The target is the lactose-specific IIa component of a PTS system from the Terrabacteria group: MDKTTIEQLNSAAMQIILHAGDCRNLLNEAINDLLDDKSEEEVKEKITQAKKEITKAHVIQTDMIQSSINEEELQTTLLFTHAQDTLMTINSEVNLVQSMIRLYRKLEK

The starting binder is a nanobody (VHH): EVQVVESGGGLVQPGGSLRLSCAASGFTFSEDVVAVAWYRQAPGNQHERVAIIADGRYINYRDSVKGRFTISRDNAKNTGYLQMNSLKSEDTAVYYCATIFVDVDPDPGEFDYWGQGTQVTVSS

Predicted starting complex, target first:
Amino acid sequence: MDKTTIEQLNSAAMQIILHAGDCRNLLNEAINDLLDDKSEEEVKEKITQAKKEITKAHVIQTDMIQSSINEEELQTTLLFTHAQDTLMTINSEVNLVQSMIRLYRKLEK
Amino acid sequence: EVQVVESGGGLVQPGGSLRLSCAASGFTFSEDVVAVAWYRQAPGNQHERVAIIADGRYINYRDSVKGRFTISRDNAKNTGYLQMNSLKSEDTAVYYCATIFVDVDPDPGEFDYWGQGTQVTVSS
């Protein structure tokens, strides 16, 4: 694997990790807003912002995978593998947090 | 109505330049669009990804155009761009602009909106 390919994978990996982290921070803010009795619209806006961040991470992952297939070189780095794991974990957190918000509102009523 | 319209194609000599534009209406780049990509299709070939830009920091190019093409986006104008320099005959194709919207569960390899395409012809 040449040095340029490693740098591209690791650069993409760092961007995926940053966007996933921003997503997690926004999910935490949404929960805090819910607990502070913010409006349904305010909480939903934070969830929309979190979805935007995780979508950016998905776009990067998909593009790197598509580039590997098109060039017929299936390569990865340990950092990129970690980034994919992080992405999938945070994507699951998005779904779970939305379910938790729906449960909380039903129990409150 | 949501639309994506490509423009800027035309006939150019080898070594020449063109600037393609991708104008969006019915949505906003800054709020709704996560990524803009350019694809191309020559007769008898499948679509191939030429370039992609997401959030201005992730940019990737097909190897055959790297160093010759530059993708950009201007969120204030709701417009994406593809600057094509040092054009070659193999760049002849219909060029399509594709956009990806915010989604919790994006379907990999699918774009939400595509334009009708703009013809680029590079010939002597």

The site is a helical surface where the target's nonpolar V59, I60 and M64 lie among polar Q15, T55 and S67, acidic D63, and the lysines K51, K52 and K56. Residues are numbered sequentially along each chain, not by an antibody scheme. All structures and binding effects here are computed predictions, not measurements.

## Trial 1

Q: What does Y to M at position 58, in the binder's CDR2, do?

A: It brings a large predicted loss and is dropped. Y58 rests against target Q15, I60, D63 and M64, with hydrogen bonds to Q15 (through backbone) and D63. The methionine variant cannot be placed reliably, perhaps because a flexible chain is a poor substitute for a flat ring.

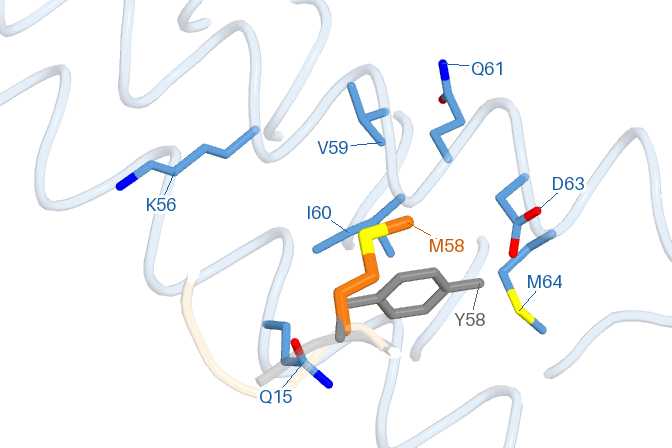
Y to M at position 58, overlaid on the earlier pose, with the old side chain gray, the new one orange, and target residues including Q15, I60, D63 and M64 blue. The close-ups each come from a single predicted structure, whose polar contacts are dashed; the text counts only contacts that most of the models share.

## Trial 2

Q: How does R to G at position 57, in CDR2, fare?

A: It is expected to enhance affinity and is kept. R57 only grazes target Q15, and glycine makes no lasting contact. Binder D55 loses its salt bridge to target K56, and binder Y58 its packing against M64, so the contacts do not explain the gain.

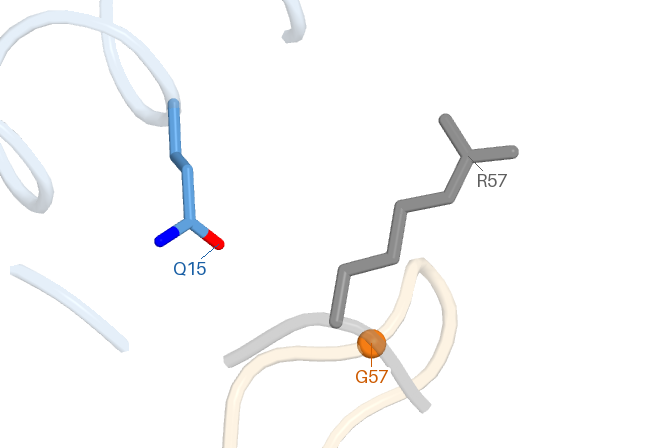
R to G at position 57, with target Q15.

## Trial 3

Q: What follows from I to K at position 100, in CDR3?

A: The variant is expected to be a stronger binder and becomes the best design so far. Isoleucine lies against target V59, whereas lysine lies against T55. Lysine's hydrocarbon stem can pack while its charged tip stays in water, which may suit this more polar spot.

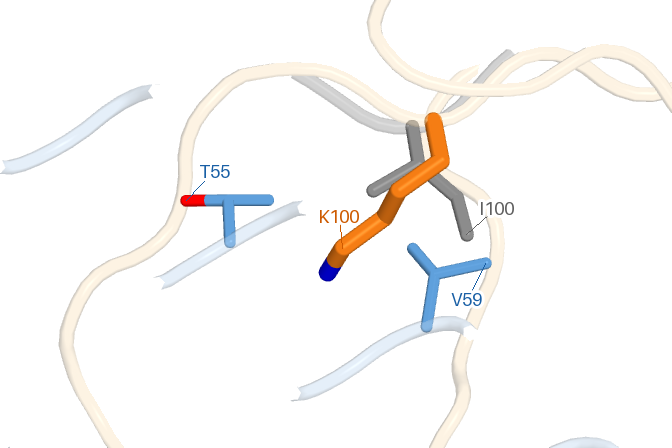
I to K at position 100, with target T55 and V59.

## Trial 4

Q: What is the effect of V to D at position 102, in CDR3?

A: It is expected to reduce affinity, so valine stays. Valine packs against target K51 and K52. Aspartate retains only K52 and forms no salt bridge, while binder V34 loses contact with target T55. These lysines seem to offer position 102 their nonpolar stems more than their charges.

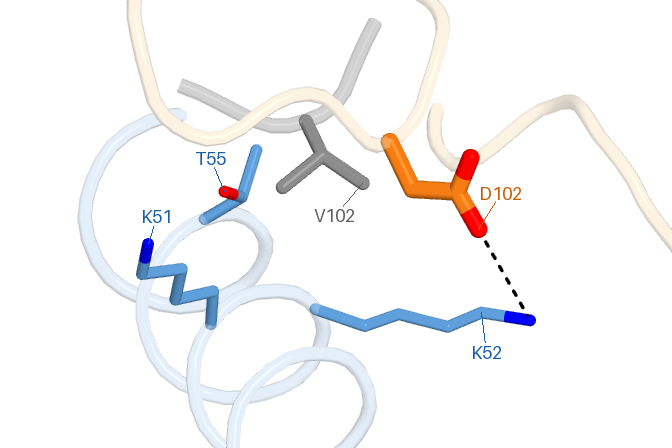
V to D at position 102, with target K51, K52 and T55.

## Trial 5

Q: How does Y to K at position 58, in CDR2, compare with the best design so far?

A: It is predicted to be very harmful and is set aside. Tyrosine spans target Q15, I60, D63 and M64, but lysine yields no dependable binding arrangement. Any attraction to target D63 apparently cannot replace the ring's fit.

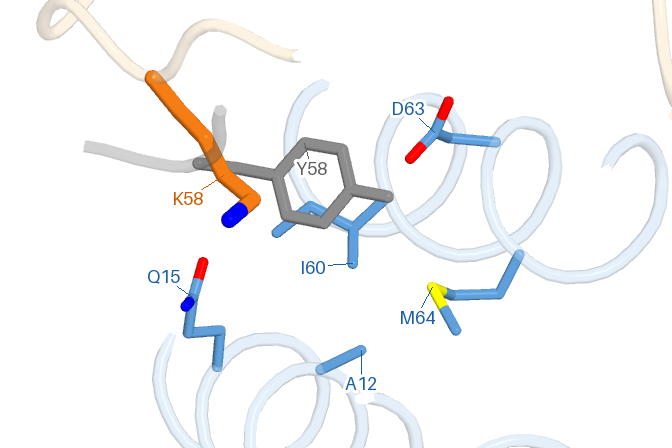
Y to K at position 58, with target A12, Q15, I60, D63 and M64.

## Trial 6

Q: What does Y to R at position 58 do?

A: This variant is expected to be a much weaker binder, and tyrosine remains. The modelled complex is too uncertain to assign contacts. Arginine has a flat end, but it is charged and sits on a flexible chain, probably a poor match for target I60 and M64.

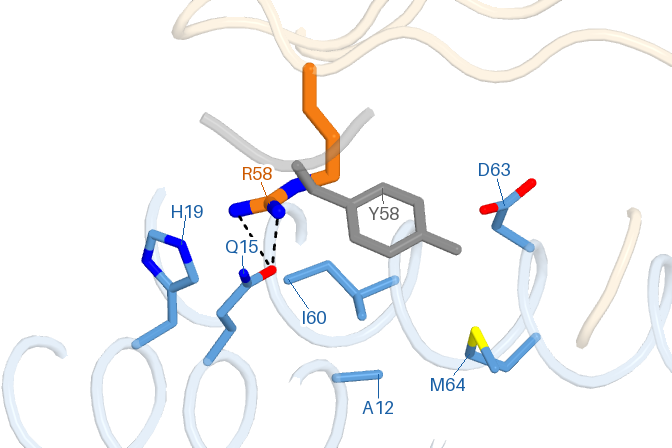
Y to R at position 58, with target residues including Q15, H19, I60 and M64.

## Trial 7

Q: What happens with D to W at position 55, in CDR2?

A: The result is a predicted loss, so aspartate stays. In the best design so far, D55 lies against target K56 and forms a salt bridge with K52. Tryptophan preserves the packing but not the bridge, suggesting that negative charge is worth more than bulk here.

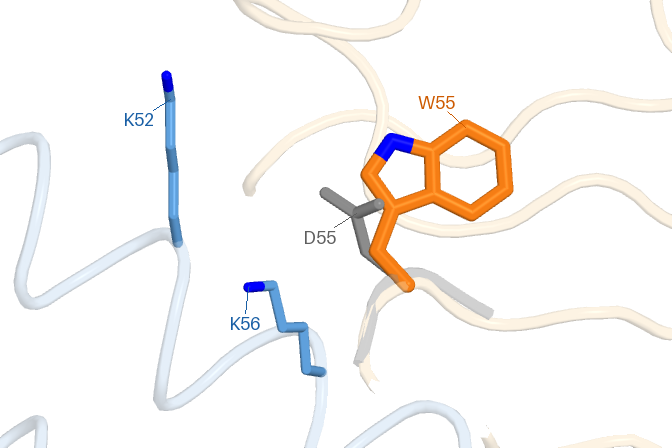
D to W at position 55, with target K52 and K56.

## Trial 8

Q: How does V to A at position 34, in CDR1, fare?

A: It is predicted to be harmful and is not kept. Valine sits against target T55 and K56, while alanine only skims T55 and V59. Binder V102 also loses its contact with target K51. Alanine is probably too short to fill the space.

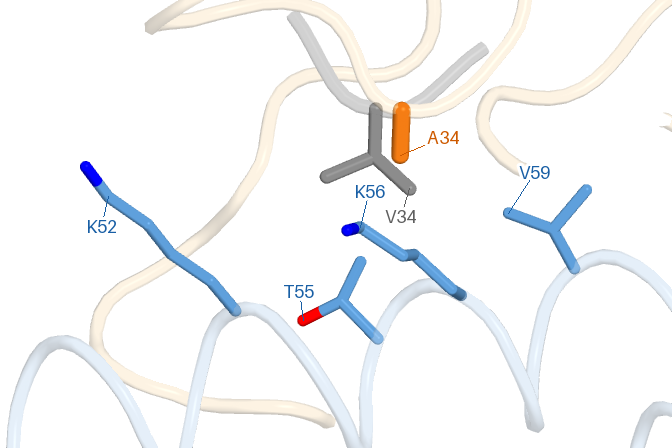
V to A at position 34, with target K52, T55, K56 and V59.

## Trial 9

Q: What comes of I to Y at position 52, in CDR2?

A: It is expected to reduce affinity sharply and is discarded. Isoleucine rests against target D63, and with tyrosine the binder has no convincing placement. The larger ring may crowd the interface, although no reliable contacts confirm this.

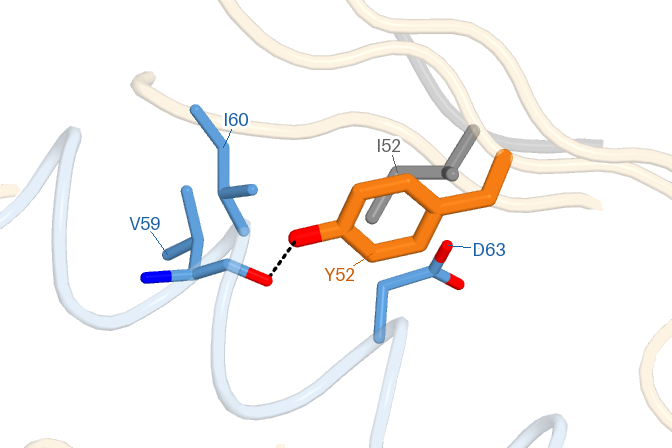
I to Y at position 52, with target V59, I60 and D63.

## Trial 10

Q: What is the effect of V to M at position 104, in CDR3?

A: Predicted binding is about the same, and valine stays. Valine packs against target K51 and V94 and makes backbone hydrogen bonds with target H58 and N91. Methionine merely brushes K51. Since losing these contacts costs so little, this part of the loop may contribute little.

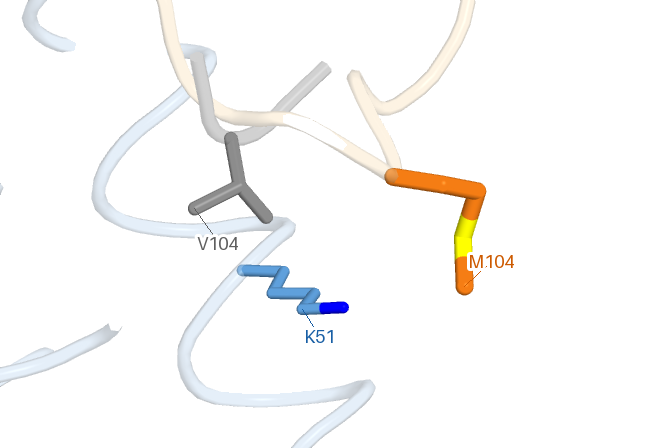
V to M at position 104, with target K51 and the old binder overlaid on the new pose.

## Trial 11

Q: What does A to V at position 54, in CDR2, do?

A: It gives a predicted gain and is carried forward. Alanine hardly reaches target V59, whereas valine nestles against K56, V59 and I60. Binder V34 also gains contact with target K52. The added methyl groups plausibly fill a gap over this largely nonpolar patch.

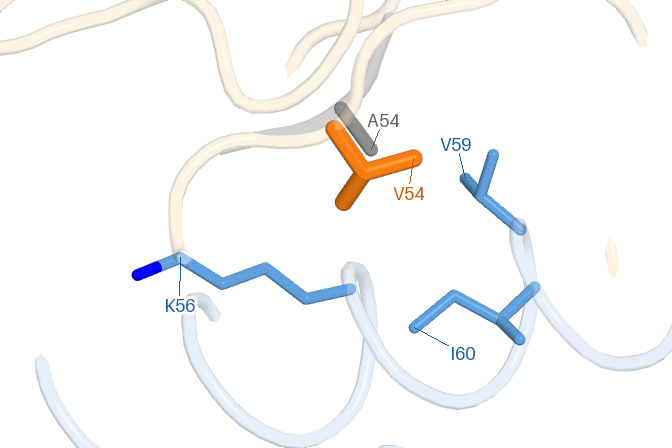
A to V at position 54, with target K56, V59 and I60.

## Trial 12

Q: How does F to Y at position 101, in CDR3, compare with the best design so far?

A: It is predicted to be harmless but no help, and is not adopted. Either ring only grazes target T55, so the hydroxyl seems to add little. The backbone hydrogen bond to target K52 shifts from binder S30 to E31.

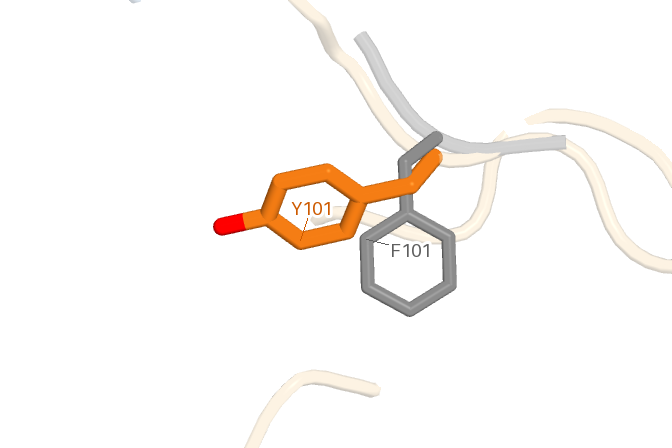
F to Y at position 101, with no target residue close enough to draw.

## Trial 13

Q: What follows from Y to T at position 58, in CDR2?

A: The variant is expected to be a weaker binder and is dropped. Threonine hydrogen-bonds to target Q15 and touches I60, but lacks tyrosine's contacts with D63 and M64. Binder V54 loses target V59 and I60, and binder N60 loses its hydrogen bond to target D63. A new one from binder Y39 to target Q66 apparently does not compensate.

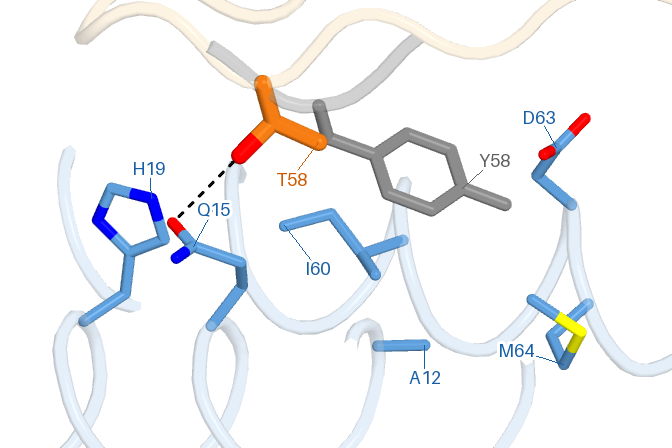
Y to T at position 58, with target residues including Q15, I60, D63 and M64.

## Trial 14

Q: What happens with Y to F at position 58?

A: Expected affinity is essentially unchanged, so tyrosine stays. Phenylalanine keeps the backbone hydrogen bond to target Q15 and the packing against Q15, I60 and M64, adding target A12 while losing D63. Together with the other replacements here, this suggests that the ring matters and its hydroxyl is dispensable.

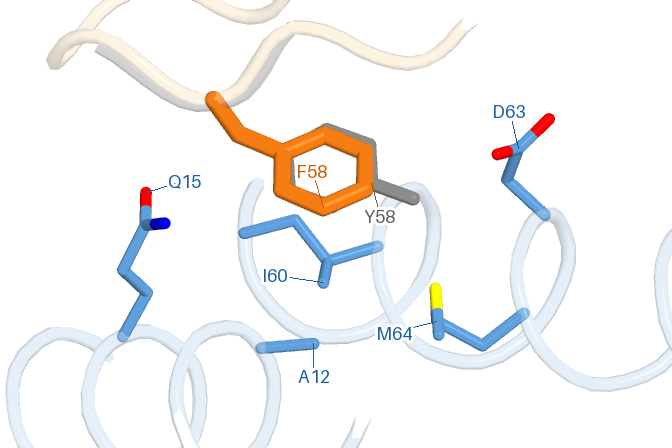
Y to F at position 58, with target A12, Q15, I60, D63 and M64.

## Trial 15

Q: How does P to R at position 106, in CDR3, fare?

A: There is no clear predicted gain or loss, and proline remains. Proline lightly touches target H58 and N91, while arginine finds no steady partner. Binder V34 loses target K52 and binder A35 loses target V59, at no evident cost.

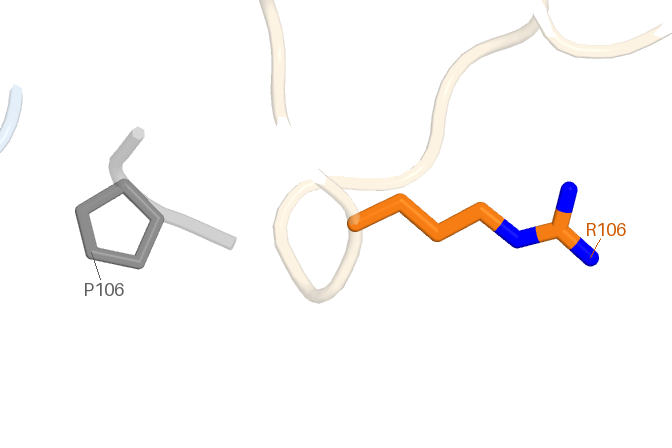
P to R at position 106, with the old binder overlaid on the new pose and no target residue near enough to draw.

## Trial 16

Q: What comes of F to N at position 101, in CDR3?

A: It is predicted to be neutral and is not kept. The faint contact with target T55 disappears. Binder D103 gains a salt bridge to target K51, while binder A35 loses target V59. These changes may offset each other, or both may be minor.

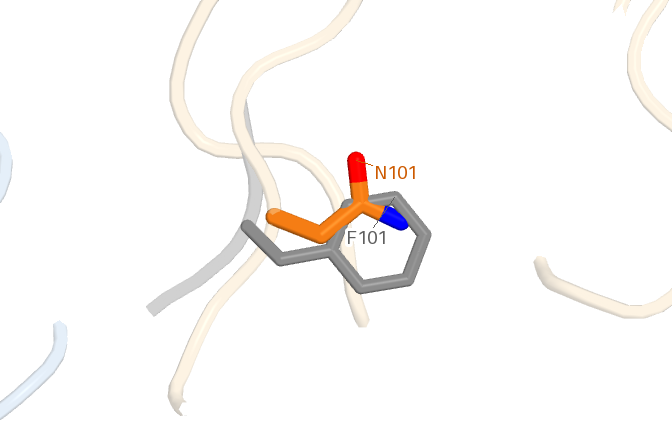
F to N at position 101, with no target residue within drawing range.

## Trial 17

Q: What is the effect of P to Y at position 106, in CDR3?

A: The variant is expected to bind about as well, so the best design so far stands. Tyrosine leans on target H58, which proline only brushes, but binder A35 loses target V59. A closer contact need not bring a net predicted gain.

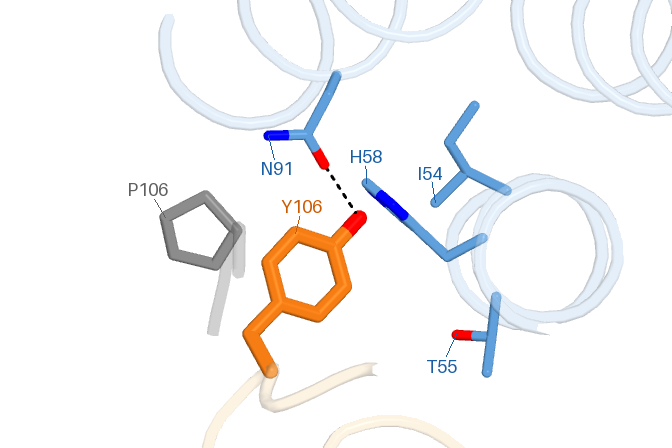
P to Y at position 106, with target I54, T55, H58 and N91 and the old binder overlaid on the new pose.

## Trial 18

Q: What does P to S at position 106 do?

A: It is predicted to be harmless, without benefit, and proline stays. Serine gives up the light contacts with target H58 and N91. Small, aromatic and charged replacements all fare alike, suggesting that this position is peripheral.

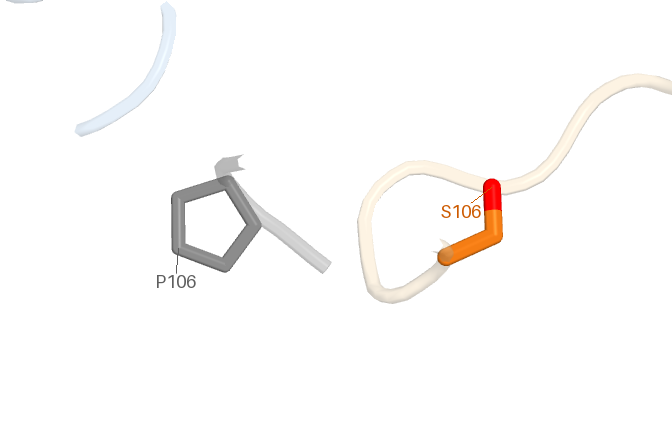
P to S at position 106, with the old binder overlaid on the new pose and no target residue close enough to show.

## Trial 19

Q: What follows from V to K at position 54, in CDR2?

A: A large predicted loss follows, and valine is retained. Valine fits against target K56, V59 and I60, whereas the lysine variant gives no trustworthy complex. A long, positive side chain probably suits neither the nonpolar patch nor the like charge of target K56.

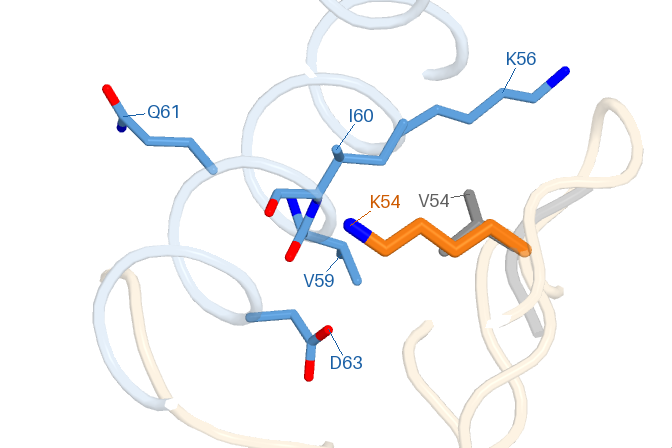
V to K at position 54, overlaid on the earlier pose, with target residues including K56, V59 and I60.

## The best design overall

The best design combines R to G at position 57, I to K at position 100 and A to V at position 54: EVQVVESGGGLVQPGGSLRLSCAASGFTFSEDVVAVAWYRQAPGNQHERVAIIVDGGYINYRDSVKGRFTISRDNAKNTGYLQMNSLKSEDTAVYYCATKFVDVDPDPGEFDYWGQGTQVTVSS

It is expected to be a much stronger binder than the start, and its interface is modelled with moderate confidence.

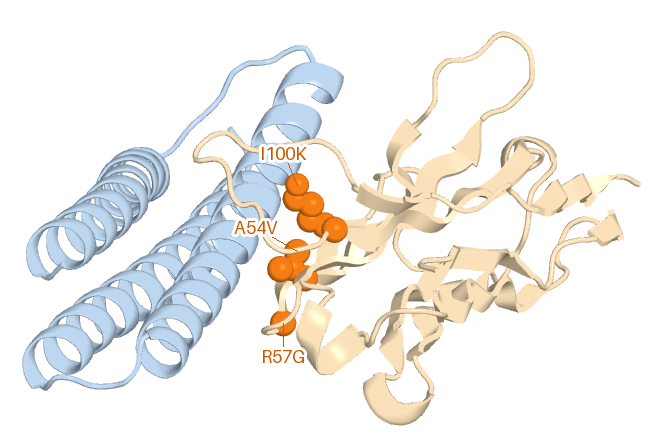
The whole final complex, with the target pale blue, the binder pale orange, and side chains that differ from the start as orange spheres.

## What this target wants

The predictions favor an interface built around CDR2. Binder position 58 does best with an aromatic ring, Y or F, across target Q15, I60 and M64. Position 54 favors a compact nonpolar side chain such as valine against target V59 and I60, and position 55 an aspartate within reach of target K52 or K56.

They also favor binder V34 and V102 against the target's lysine-rich stretch, and binder I52 beside target D63, which binder R49 and N60 engage through polar contacts. Glycine at binder position 57 and lysine at 100 are preferred for less certain reasons, while 101, 104 and 106 tolerate the replacements tried.

On the binder, the predictions argue most strongly against long, flexible side chains at 58, lysine at 54 and tyrosine at 52. They also disfavor threonine at 58, alanine at 34, tryptophan at 55 and aspartate at 102, where nearby target lysines do not guarantee a salt bridge.